Target, translation initiation factor 1A from Methanocorpusculum labreanum: MGRIENDNQDVSDDGSIIRVKLPNKRIREQFAQAELMLGSNHIRVRCSDGVTRLGRIKGKIKKRVWIREGDILIVVPWDFQDDKCDIIYRYTTPQVDWLRAHKYL

Starting antibody Fv, with heavy and light chains each numbered sequentially: VH: EVQLVQSGAEVKKPGESLKISCKGSGYTFTDYDIGWVRQMPGKGLEWMGIIFLDDSSTRYSPSFQGQVTISADKSISTAYLQWSSLKASDTAMYYCARTDDDLNVPSAYAYWGQGTLVTVSS VL: QSVLTQPPSVSGAPGQRVTISCTGSSSNNFAGVLVHWYQQLPGTAPKLLIYGNDIRPSGVPDRFSGSKSGTSASLAITGLQSEDEADYYCQSADRSLPILVFGGGTKLTVL

Computed backbone of the complex, before any changes:
């Protein structure tokens, strides 16, 4: 399993290391962008596969993160209800900058 | 730690009603969904349906739509499976199950209740 | 009801390798869905053995492995042991309904 393309990378922009998690495509994780806050636990998201979904904030991260419109996320679409997904990660601004610079976004 | 504890075995007659329970502990109950799985004696696993505990909506396999009711009482962290009129063919083991946050795969059931055996005999 | 197809039984001697297949039906869009595997020891609740086609949860021995190719998935067990004697189920989604579905189950006998 050393060929997982979605592993985090440590990178240096100015001599420091920035850890950037990538979506694990093998289990259908993908990038998304928050479009509209719909309630405390629900966000409309635009996913990188071109589908707009109703995103549910996973319990683990809803205690620790504030998601705003425009935030870049990792989501997992529901296997049996493809118009919904779970939001499992929110990128920080330095991480988004790194992703854009390396053409992941 | 996450636990799902189901109500005890039931022996019933055809035509009787029944409501069995699945109590979740060790986590925030309404953050996760609860699925129900039937296993008839000597047979395989059958997915019956799910309750989405954030809004209490449900989804049933077509084979079980209209045959059972899935519900929950969020105030006591308990999901239910209910029959209005049992049949002998409802004799089975019934499991509740939940996904795991760390798996990031919404369809995989990492936590299972111990099962509730329902016996319906005439 | 929609059921994923598994062989009813497989067998092997201690130390051998066995595989258990799981295939979708024409009505189940098996391509593009994840497959999970469960082990059920006699008299116990099912246990998640493999998820996301090929990922082992913590505590599952590395002699269990999963794979998926097109419309077929496989569970492989190497170094077969007597305690591996159990029923094994695959699980995936049928997105057209949509629902979750299990395979019919495979009884593994260790000779």
């Amino acid at each position: 399993m050393g060929r997982i393309e979605n592993d985090n990378q440590d990178v240096s922009d100015d001599g420091s290391i920035i850890r950037v998690k990538l979506p694990n495509k093998r289990i259908r994780e993908q990038f998304a962008q928050a479009e509209l806050m719909l309630g405390s636990n629900h966000i409309r998201v635009r996913c990188s596969d071109g589908v707009t979904r109703l995103g549910r904030i996973k319990g683990k991260i809803k205690k620790r993160v504030w998601i705003r419109e425009g935030d870049i996320l990792i989501v997992v679409p529901w296997d049996f209800q493809d118009d919904k997904c779970d939001i499992i990660y929110r990128y920080t601004t330095p991480q988004v900058d790194w992703l854009r610079a390396h053409k992941y976004l | 730690e996450v636990q799902l504890v189901q109500s005890g075995a039931e022996v019933k007659k055809p035509g009787e009603s029944l409501k069995i329970s699945c109590k979740g502990s060790g986590y925030t109950f309404t953050d996760y969904d609860i699925g129900w799985v039937r296993q008839m004696p000597g047979k395989g696993l059958e997915w019956m349906g799910i309750i989405f505990l954030d809004d209490s909506s449900t989804r049933y396999s077509p084979s079980f739509q209209g045959q059972v009711t899935i519900s929950a009482d969020k105030s006591i962290s308990t999901a239910y499976l209910q029959w209005s009129s049992l049949k002998a063919s409802d004799t089975a083991m019934y499991y509740c199950a939940r996904t795991d946050d760390d798996l990031n795969v919404p369809s995989a059931y990492a936590y299972w209740g111990q099962g509730t055996l329902v016996t319906v005999s005439s | 009801q929609s059921v994923l197809t598994q062989p009813p039984s497989v067998s092997g001697a201690p130390g051998q390798r066995v595989t258990i297949s799981c295939t979708g039906s024409s009505s189940n869009n098996f391509a593009g869905v994840l497959v999970h595997w469960y082990q059920q020891l006699p008299g116990t609740a099912p246990k998640l053995l493999i998820y996301g086609n090929d990922i082992r949860p913590s505590g599952v021995p590395d002699r269990f492995s999963g794979s998926k190719s097109g419309t077929s998935a496989s569970l492989a067990i190497t170094g077969l042991q007597s305690e591996d004697e159990a029923d094994y189920y695959c699980q995936s989604a049928d997105r057209s309904l949509p629902i979750l579905v299990f395979g019919g189950g495979t009884k593994l006998t260790v000779l």

All structures and binding effects below were computed, not measured.

## Variant 1

With light Asp54 to Trp and light Arg95 to Leu, predicted affinity was lower than that of the starting design, the first incumbent. Both mutations replaced charged loop residues with hydrophobic ones. Neither design had a reliable pose, so contacts could not explain the drop.

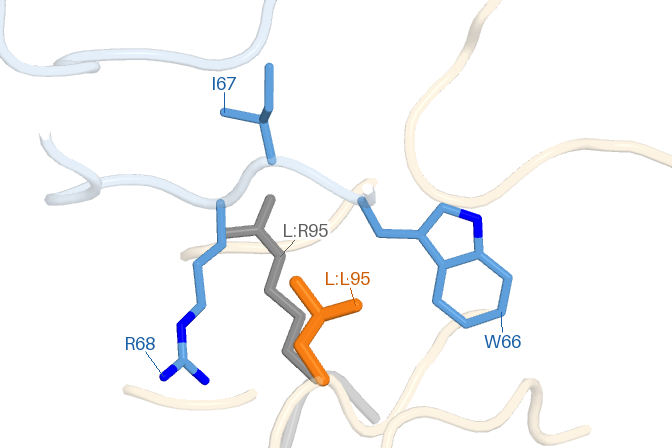
Light Arg95 to Leu near target Trp66, Ile67 and Arg68, with the old binder overlaid on the new pose (old side chain gray, new orange, target blue). The close-ups each come from a single predicted structure, whose polar contacts are dashed; the text goes by what most predictions agree on, which may be fewer bonds.

## Variant 2

Compared with the incumbent, the binder carrying heavy Asp102 to Gln, light Ala93 to Asn and light Arg95 to Asp showed a predicted loss of affinity. These CDR3 mutations left the binding mode unresolved and the cause unclear.

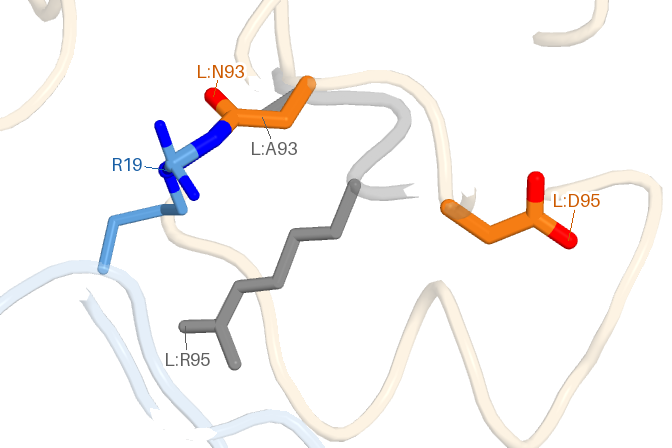
Light Arg95 to Asp and Ala93 to Asn near target Arg19, with the old binder overlaid on the new pose.

## Variant 3

Light Pro98 to Trp was predicted to make the binder stick more tightly, and was kept. A credible pose emerged, with the CDR-L3 indole against target Gln81. Either that packing or release from proline's backbone constraint may have helped.

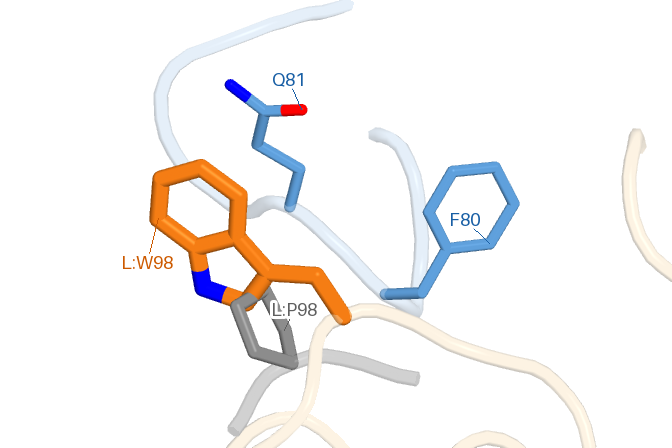
Light Pro98 to Trp with target Phe80 and Gln81.

## Variant 4

After light Leu34 to Gly and light Trp98 to Lys, modelled binding was far worse than the incumbent's. The leucine had rested on target Ile27 and Arg28, its backbone hydrogen-bonded to Asp79, while the tryptophan met target Gln81. No reliable pose remained, plausibly because too much nonpolar packing was removed.

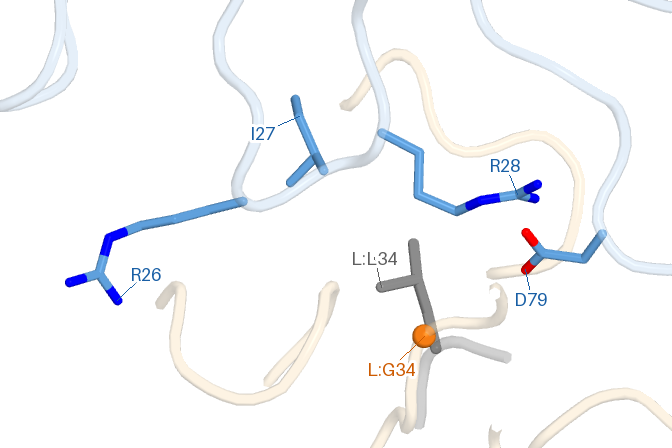
Light Leu34 to Gly with target Ile27, Arg28 and Asp79.

## Variant 5

With heavy Asp55 to Trp and light Tyr51 to Met, predicted affinity was similar, and the incumbent stayed. The aspartate had made no lasting contact, whereas the tryptophan lay against target His42, Leu54, Trp78 and Lys84. Light framework position 51 engaged the target in neither form. The added packing brought no evident net benefit.

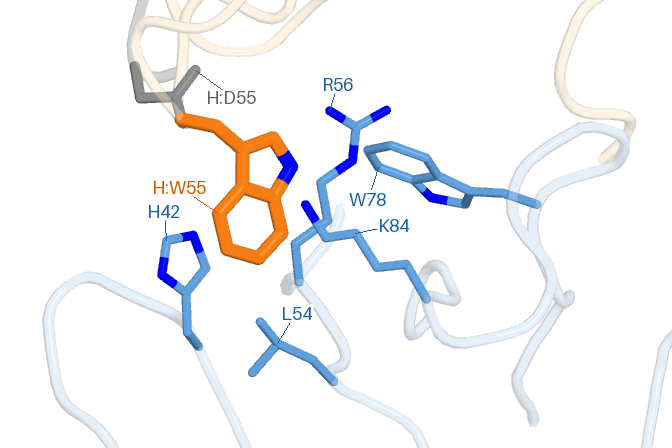
Heavy Asp55 to Trp with target His42, Leu54, Trp78 and Lys84.

## Variant 6

The binder carrying heavy Asp101 to Glu, heavy Asn104 to His and light Trp98 to Gly showed a large predicted gain in affinity and became the incumbent. In CDR-H3, Asp101 had only grazed target Gly59 and Lys60. Glutamate, one methylene longer, hydrogen-bonded to their backbone and packed against target Lys58 and Lys60, a basic patch suited to an acid.

Heavy His104 preserved the asparagine's hydrogen bond to target Glu29 and its packing against Ile88. Light Gly98 gave up target Gln81 and only brushed Phe80, which heavy Arg59 now contacted. No mutation could be credited alone.

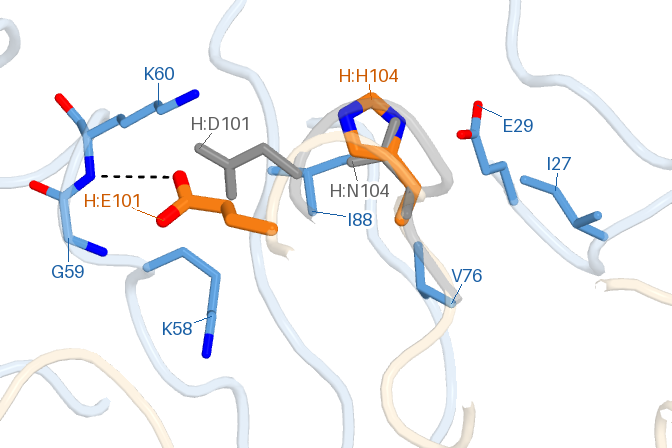
Heavy Asp101 to Glu and Asn104 to His with target Glu29, Lys58, Gly59, Lys60 and Ile88.

## Variant 7

Heavy His104 to Asn and light Gly98 to Pro were predicted to make the binder stick far less tightly. The asparagine still met target Glu29 and Ile88, adding a hydrogen bond to Lys60, and the proline packed against target Phe80. However, heavy Arg59 lost target Phe80 and Gln81. Heavy Glu101 was evidently insufficient with these starting residues restored.

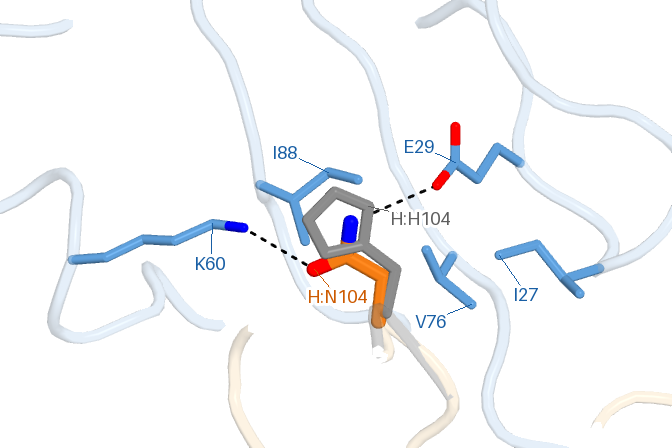
Heavy His104 to Asn with target Glu29, Lys60 and Ile88.

## Variant 8

After heavy Glu101 to Tyr and heavy Ser107 to Tyr, computed binding was far worse than the incumbent's. The glutamate had hydrogen-bonded to the target backbone at Gly59 and Lys60, and the serine to target Asp79. The pose became uncertain, suggesting that CDR-H3 could not accommodate one or both rings.

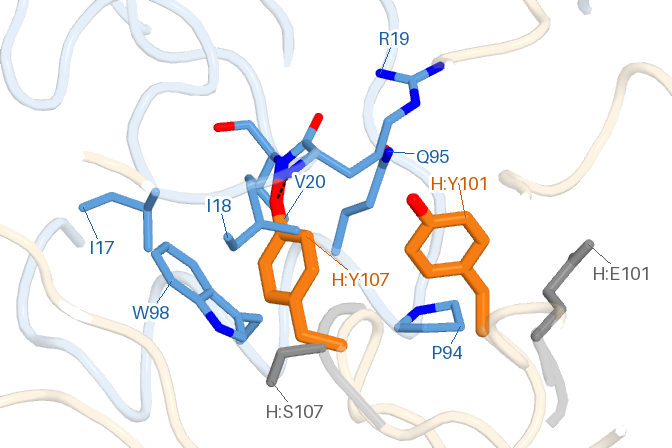
Heavy Glu101 to Tyr and Ser107 to Tyr near target Ile18, Arg19 and Trp98, with the old binder overlaid on the new pose.

## Variant 9

With light Leu34 to Arg and light Gly98 to Lys, predicted affinity was lower. The arginine kept the leucine's contacts with target Ile27 and Asp79 and added a salt bridge to the latter, while the lysine reached target Gln81. Repulsion from nearby target Arg28, or heavy Glu101 losing its bonds to the target backbone, may have outweighed those gains.

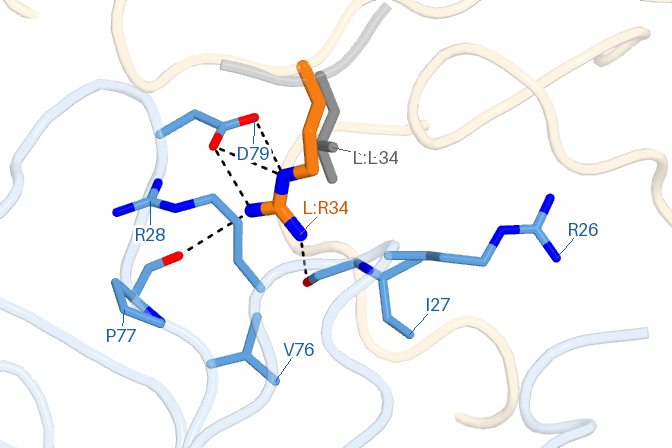
Light Leu34 to Arg with target Ile27, Arg28, Pro77 and Asp79.

## Variant 10

Against the incumbent, the binder carrying light Ile55 to Met showed a predicted loss of affinity. This CDR-L2 position stayed peripheral, skimming target Asn24 and Ile27 instead of Arg26 and Ile27. The cost was perhaps indirect, since heavy Glu101 and light Gly32 lost hydrogen bonds to the target.

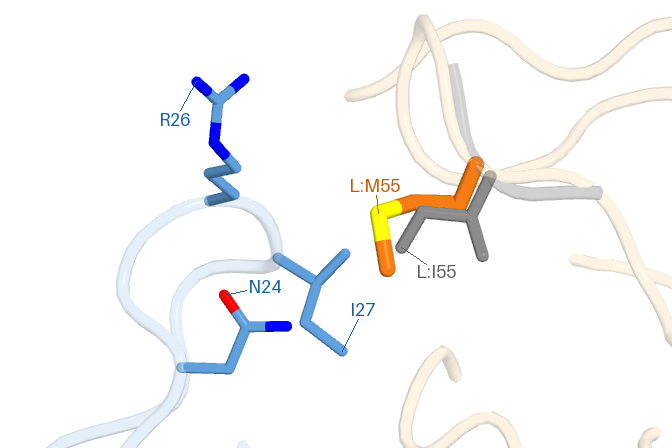
Light Ile55 to Met with target Asn24, Arg26 and Ile27.

## Variant 11

Light Gly32 to Trp and light Ile99 to Leu were predicted to loosen the binder's hold. The glycine's backbone hydrogen bond to target Arg28 gave way to indole packing against Arg28, Asp79 and Asp82. Light position 99 still only brushed target Phe80. Heavy Thr28, Asp31 and Arg59 lost contacts, hinting that the binder had shifted.

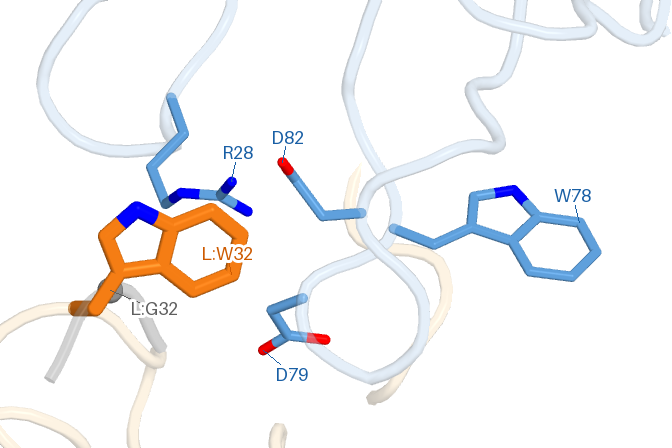
Light Gly32 to Trp with target Arg28, Asp79 and Asp82.

## Variant 12

After heavy His104 to Trp and light Arg95 to Tyr, modelled binding was far worse, with no dependable pose. The histidine had engaged target Glu29 and Ile88, and the arginine had formed a salt bridge with target Asp82. Large aromatics may have been poor replacements for these polar partners of target acids.

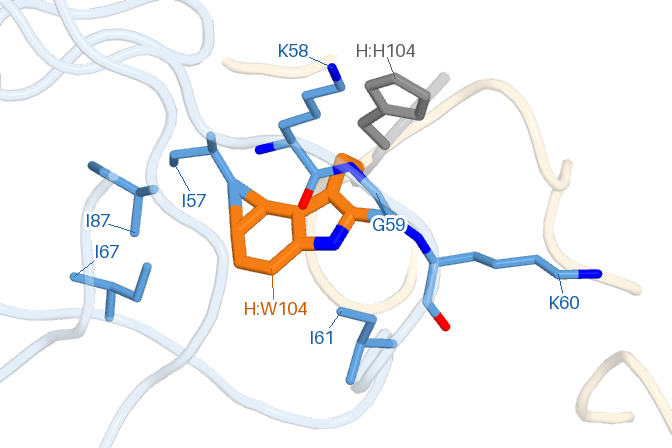
Heavy His104 to Trp near target Lys58, Gly59 and Lys60, with the old binder overlaid on the new pose.

## Variant 13

With light Val33 to Leu, predicted affinity was similar, and valine was retained. The longer side chain made only glancing contact with target Asp79, where valine had packed. New salt bridges from heavy Asp54 and light Arg95 may have offset hydrogen bonds lost by heavy Glu101 and Ser107.

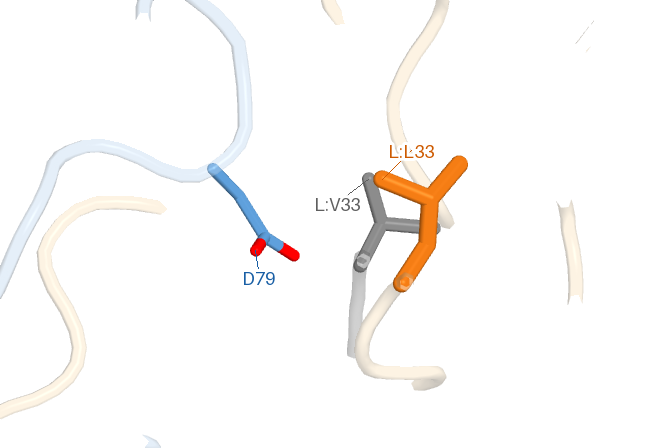
Light Val33 to Leu with target Asp79.

## Variant 14

The binder carrying light Gly32 to Ala and light Leu34 to Lys showed a large predicted loss of affinity. The alanine lacked the glycine's backbone bond to target Arg28. The lysine kept target Ile27 and bonded to the Arg26 backbone, but no longer packed against Asp79. As in variant 9, positive charge may have suited this basic target loop poorly.

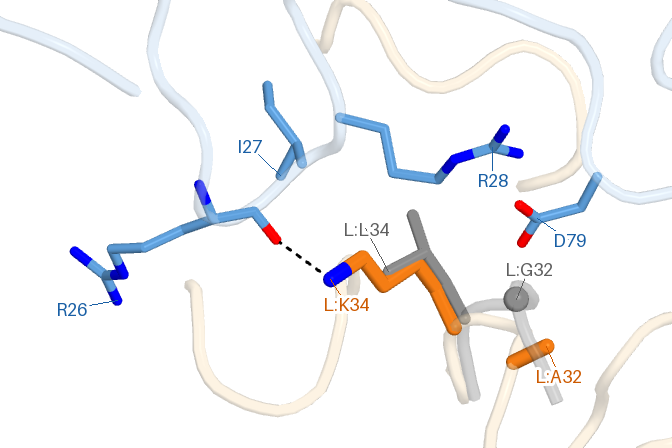
Light Leu34 to Lys and Gly32 to Ala with target Arg26, Ile27, Arg28 and Asp79.

## Variant 15

Heavy Phe52 to Ile and light Gly98 to Trp were predicted to leave the binder sticking much as before, and were not kept. The phenylalanine had spanned target Trp78 and Phe80, whereas isoleucine reached only Trp78. The new tryptophan's contact with target Gln81 may have compensated.

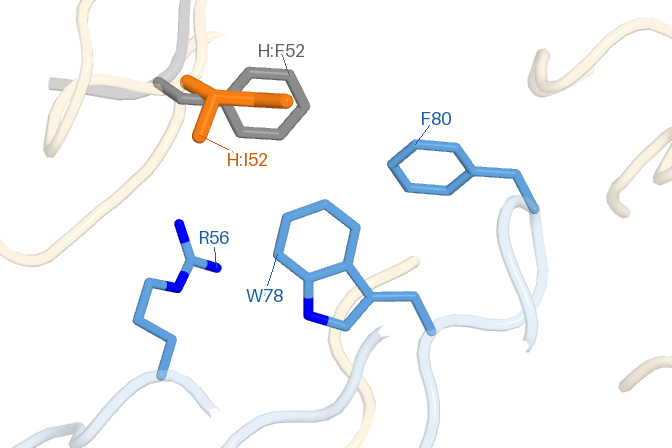
Heavy Phe52 to Ile with target Arg56, Trp78 and Phe80.

## Variant 16

After light Ile55 to Leu, computed binding was on par with that of the incumbent, which stayed. Both isomers grazed target Ile27, though leucine lost the faint contact with Arg26. Elsewhere, gained salt bridges and lost hydrogen bonds apparently balanced.

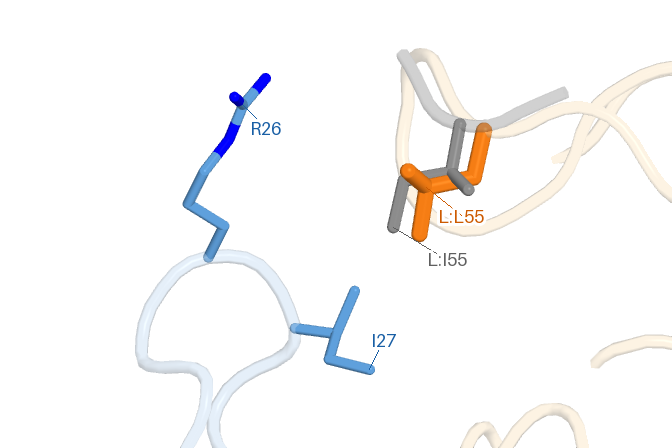
Light Ile55 to Leu with target Arg26 and Ile27.

## Variant 17

With light Asn29 to Gly and light Gly32 to Glu, predicted affinity was slightly higher, and both were carried forward. Light position 29 made no persistent contact before or after, and the glutamate kept the glycine's backbone bond to target Arg28. An acid may have complemented that basic loop, but no new contact explained the small gain.

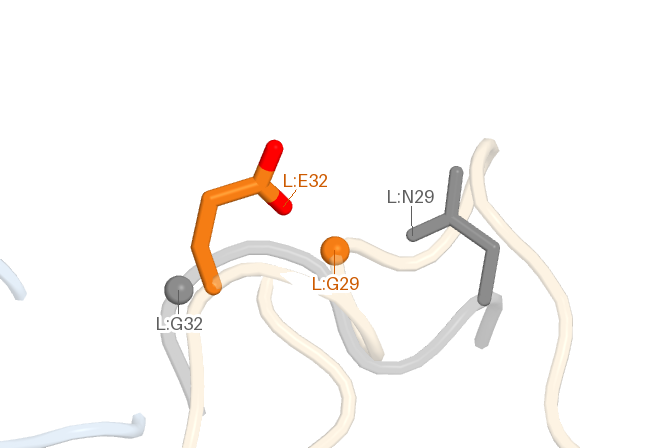
Light Gly32 to Glu and Asn29 to Gly, with no target residue close enough to draw.

## Variant 18

The binder carrying heavy Tyr32 to Asp and heavy Ala108 to Val showed a predicted gain in affinity and replaced the incumbent. Neither position steadily touched the target in either design. Heavy Asp54 gained a salt bridge to target Arg56 and heavy Pro106 reached target Asp86, while heavy Asp31 lost its bridge to target Lys62. The benefit was presumably indirect, through loop shape or overall charge.

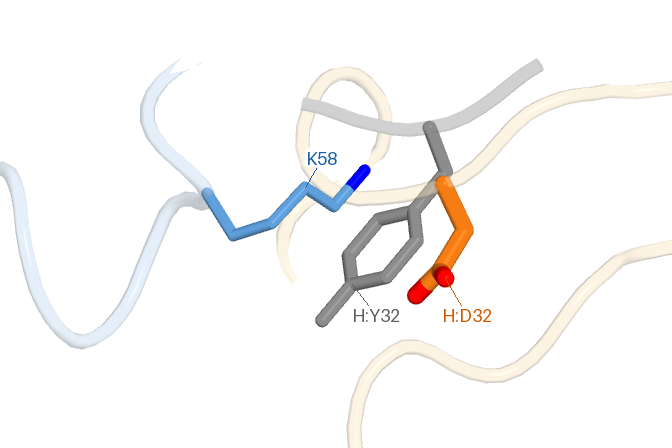
Heavy Tyr32 to Asp with target Lys58.

## Variant 19

Heavy Phe52 to Glu, heavy Leu103 to Tyr and light Val33 to Trp were predicted to make the binder stick far less tightly. The glutamate bridged to target Arg56 and Lys84 but gave up Phe80, and heavy Asp54 lost its own bridge to Arg56. The tyrosine met target Gly2 and Arg3 instead of brushing Ile27, and the tryptophan scarcely reached target Asp79. The new contacts seemingly could not replace those displaced.

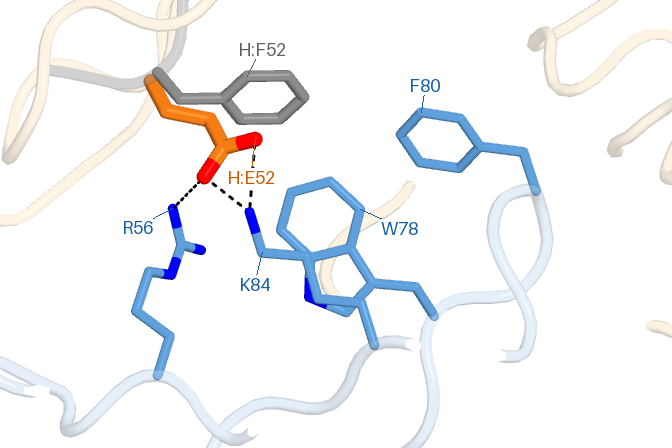
Heavy Phe52 to Glu with target Arg56, Trp78, Phe80 and Lys84.

## Final design

Variant 18 was the best overall, combining the mutations of variants 6, 17 and 18, with predicted binding far better than the start: VH: EVQLVQSGAEVKKPGESLKISCKGSGYTFTDDDIGWVRQMPGKGLEWMGIIFLDDSSTRYSPSFQGQVTISADKSISTAYLQWSSLKASDTAMYYCARTDEDLHVPSVYAYWGQGTLVTVSS VL: QSVLTQPPSVSGAPGQRVTISCTGSSSNGFAEVLVHWYQQLPGTAPKLLIYGNDIRPSGVPDRFSGSKSGTSASLAITGLQSEDEADYYCQSADRSLGILVFGGGTKLTVL

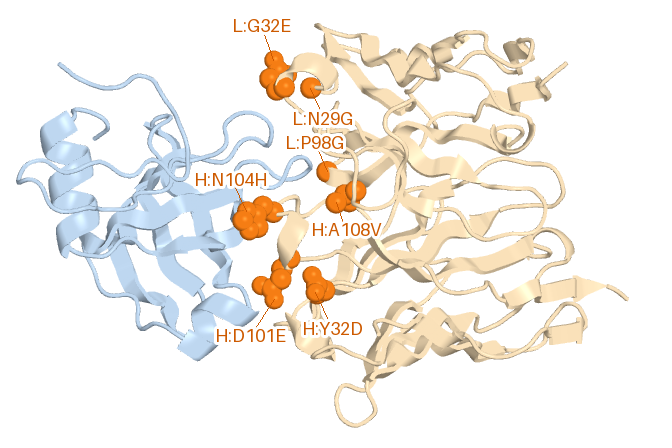
The final complex, with the target pale blue, the binder pale orange and side chains that differ from the start as orange spheres.

The predictions favored acids facing the target's basic residues: heavy Asp33 and Asp54 at Arg56, heavy Asp31 at Lys63, heavy Glu101 and Asp102 around Lys60, and light Asp54 at Arg26. Target acids took polar partners, with heavy His104 at Glu29 and light Arg95 at Asp82.

The target's Val76, Trp78 and Phe80 patch suited nonpolar side chains, supplied by heavy Phe52, heavy Pro106 and light Leu100. Light Leu34 and heavy Val105 covered target Ile27, while the backbone at light positions 32 and 34 bonded to target Arg28 and Asp79.

The predictions disfavored proline at light 98 and methionine at light 55. On the weaker evidence of combined mutations, they also argued against glycine or positive charge at light 34, replacing light Arg95, and large aromatics at light 32 or heavy 101, 104 and 107.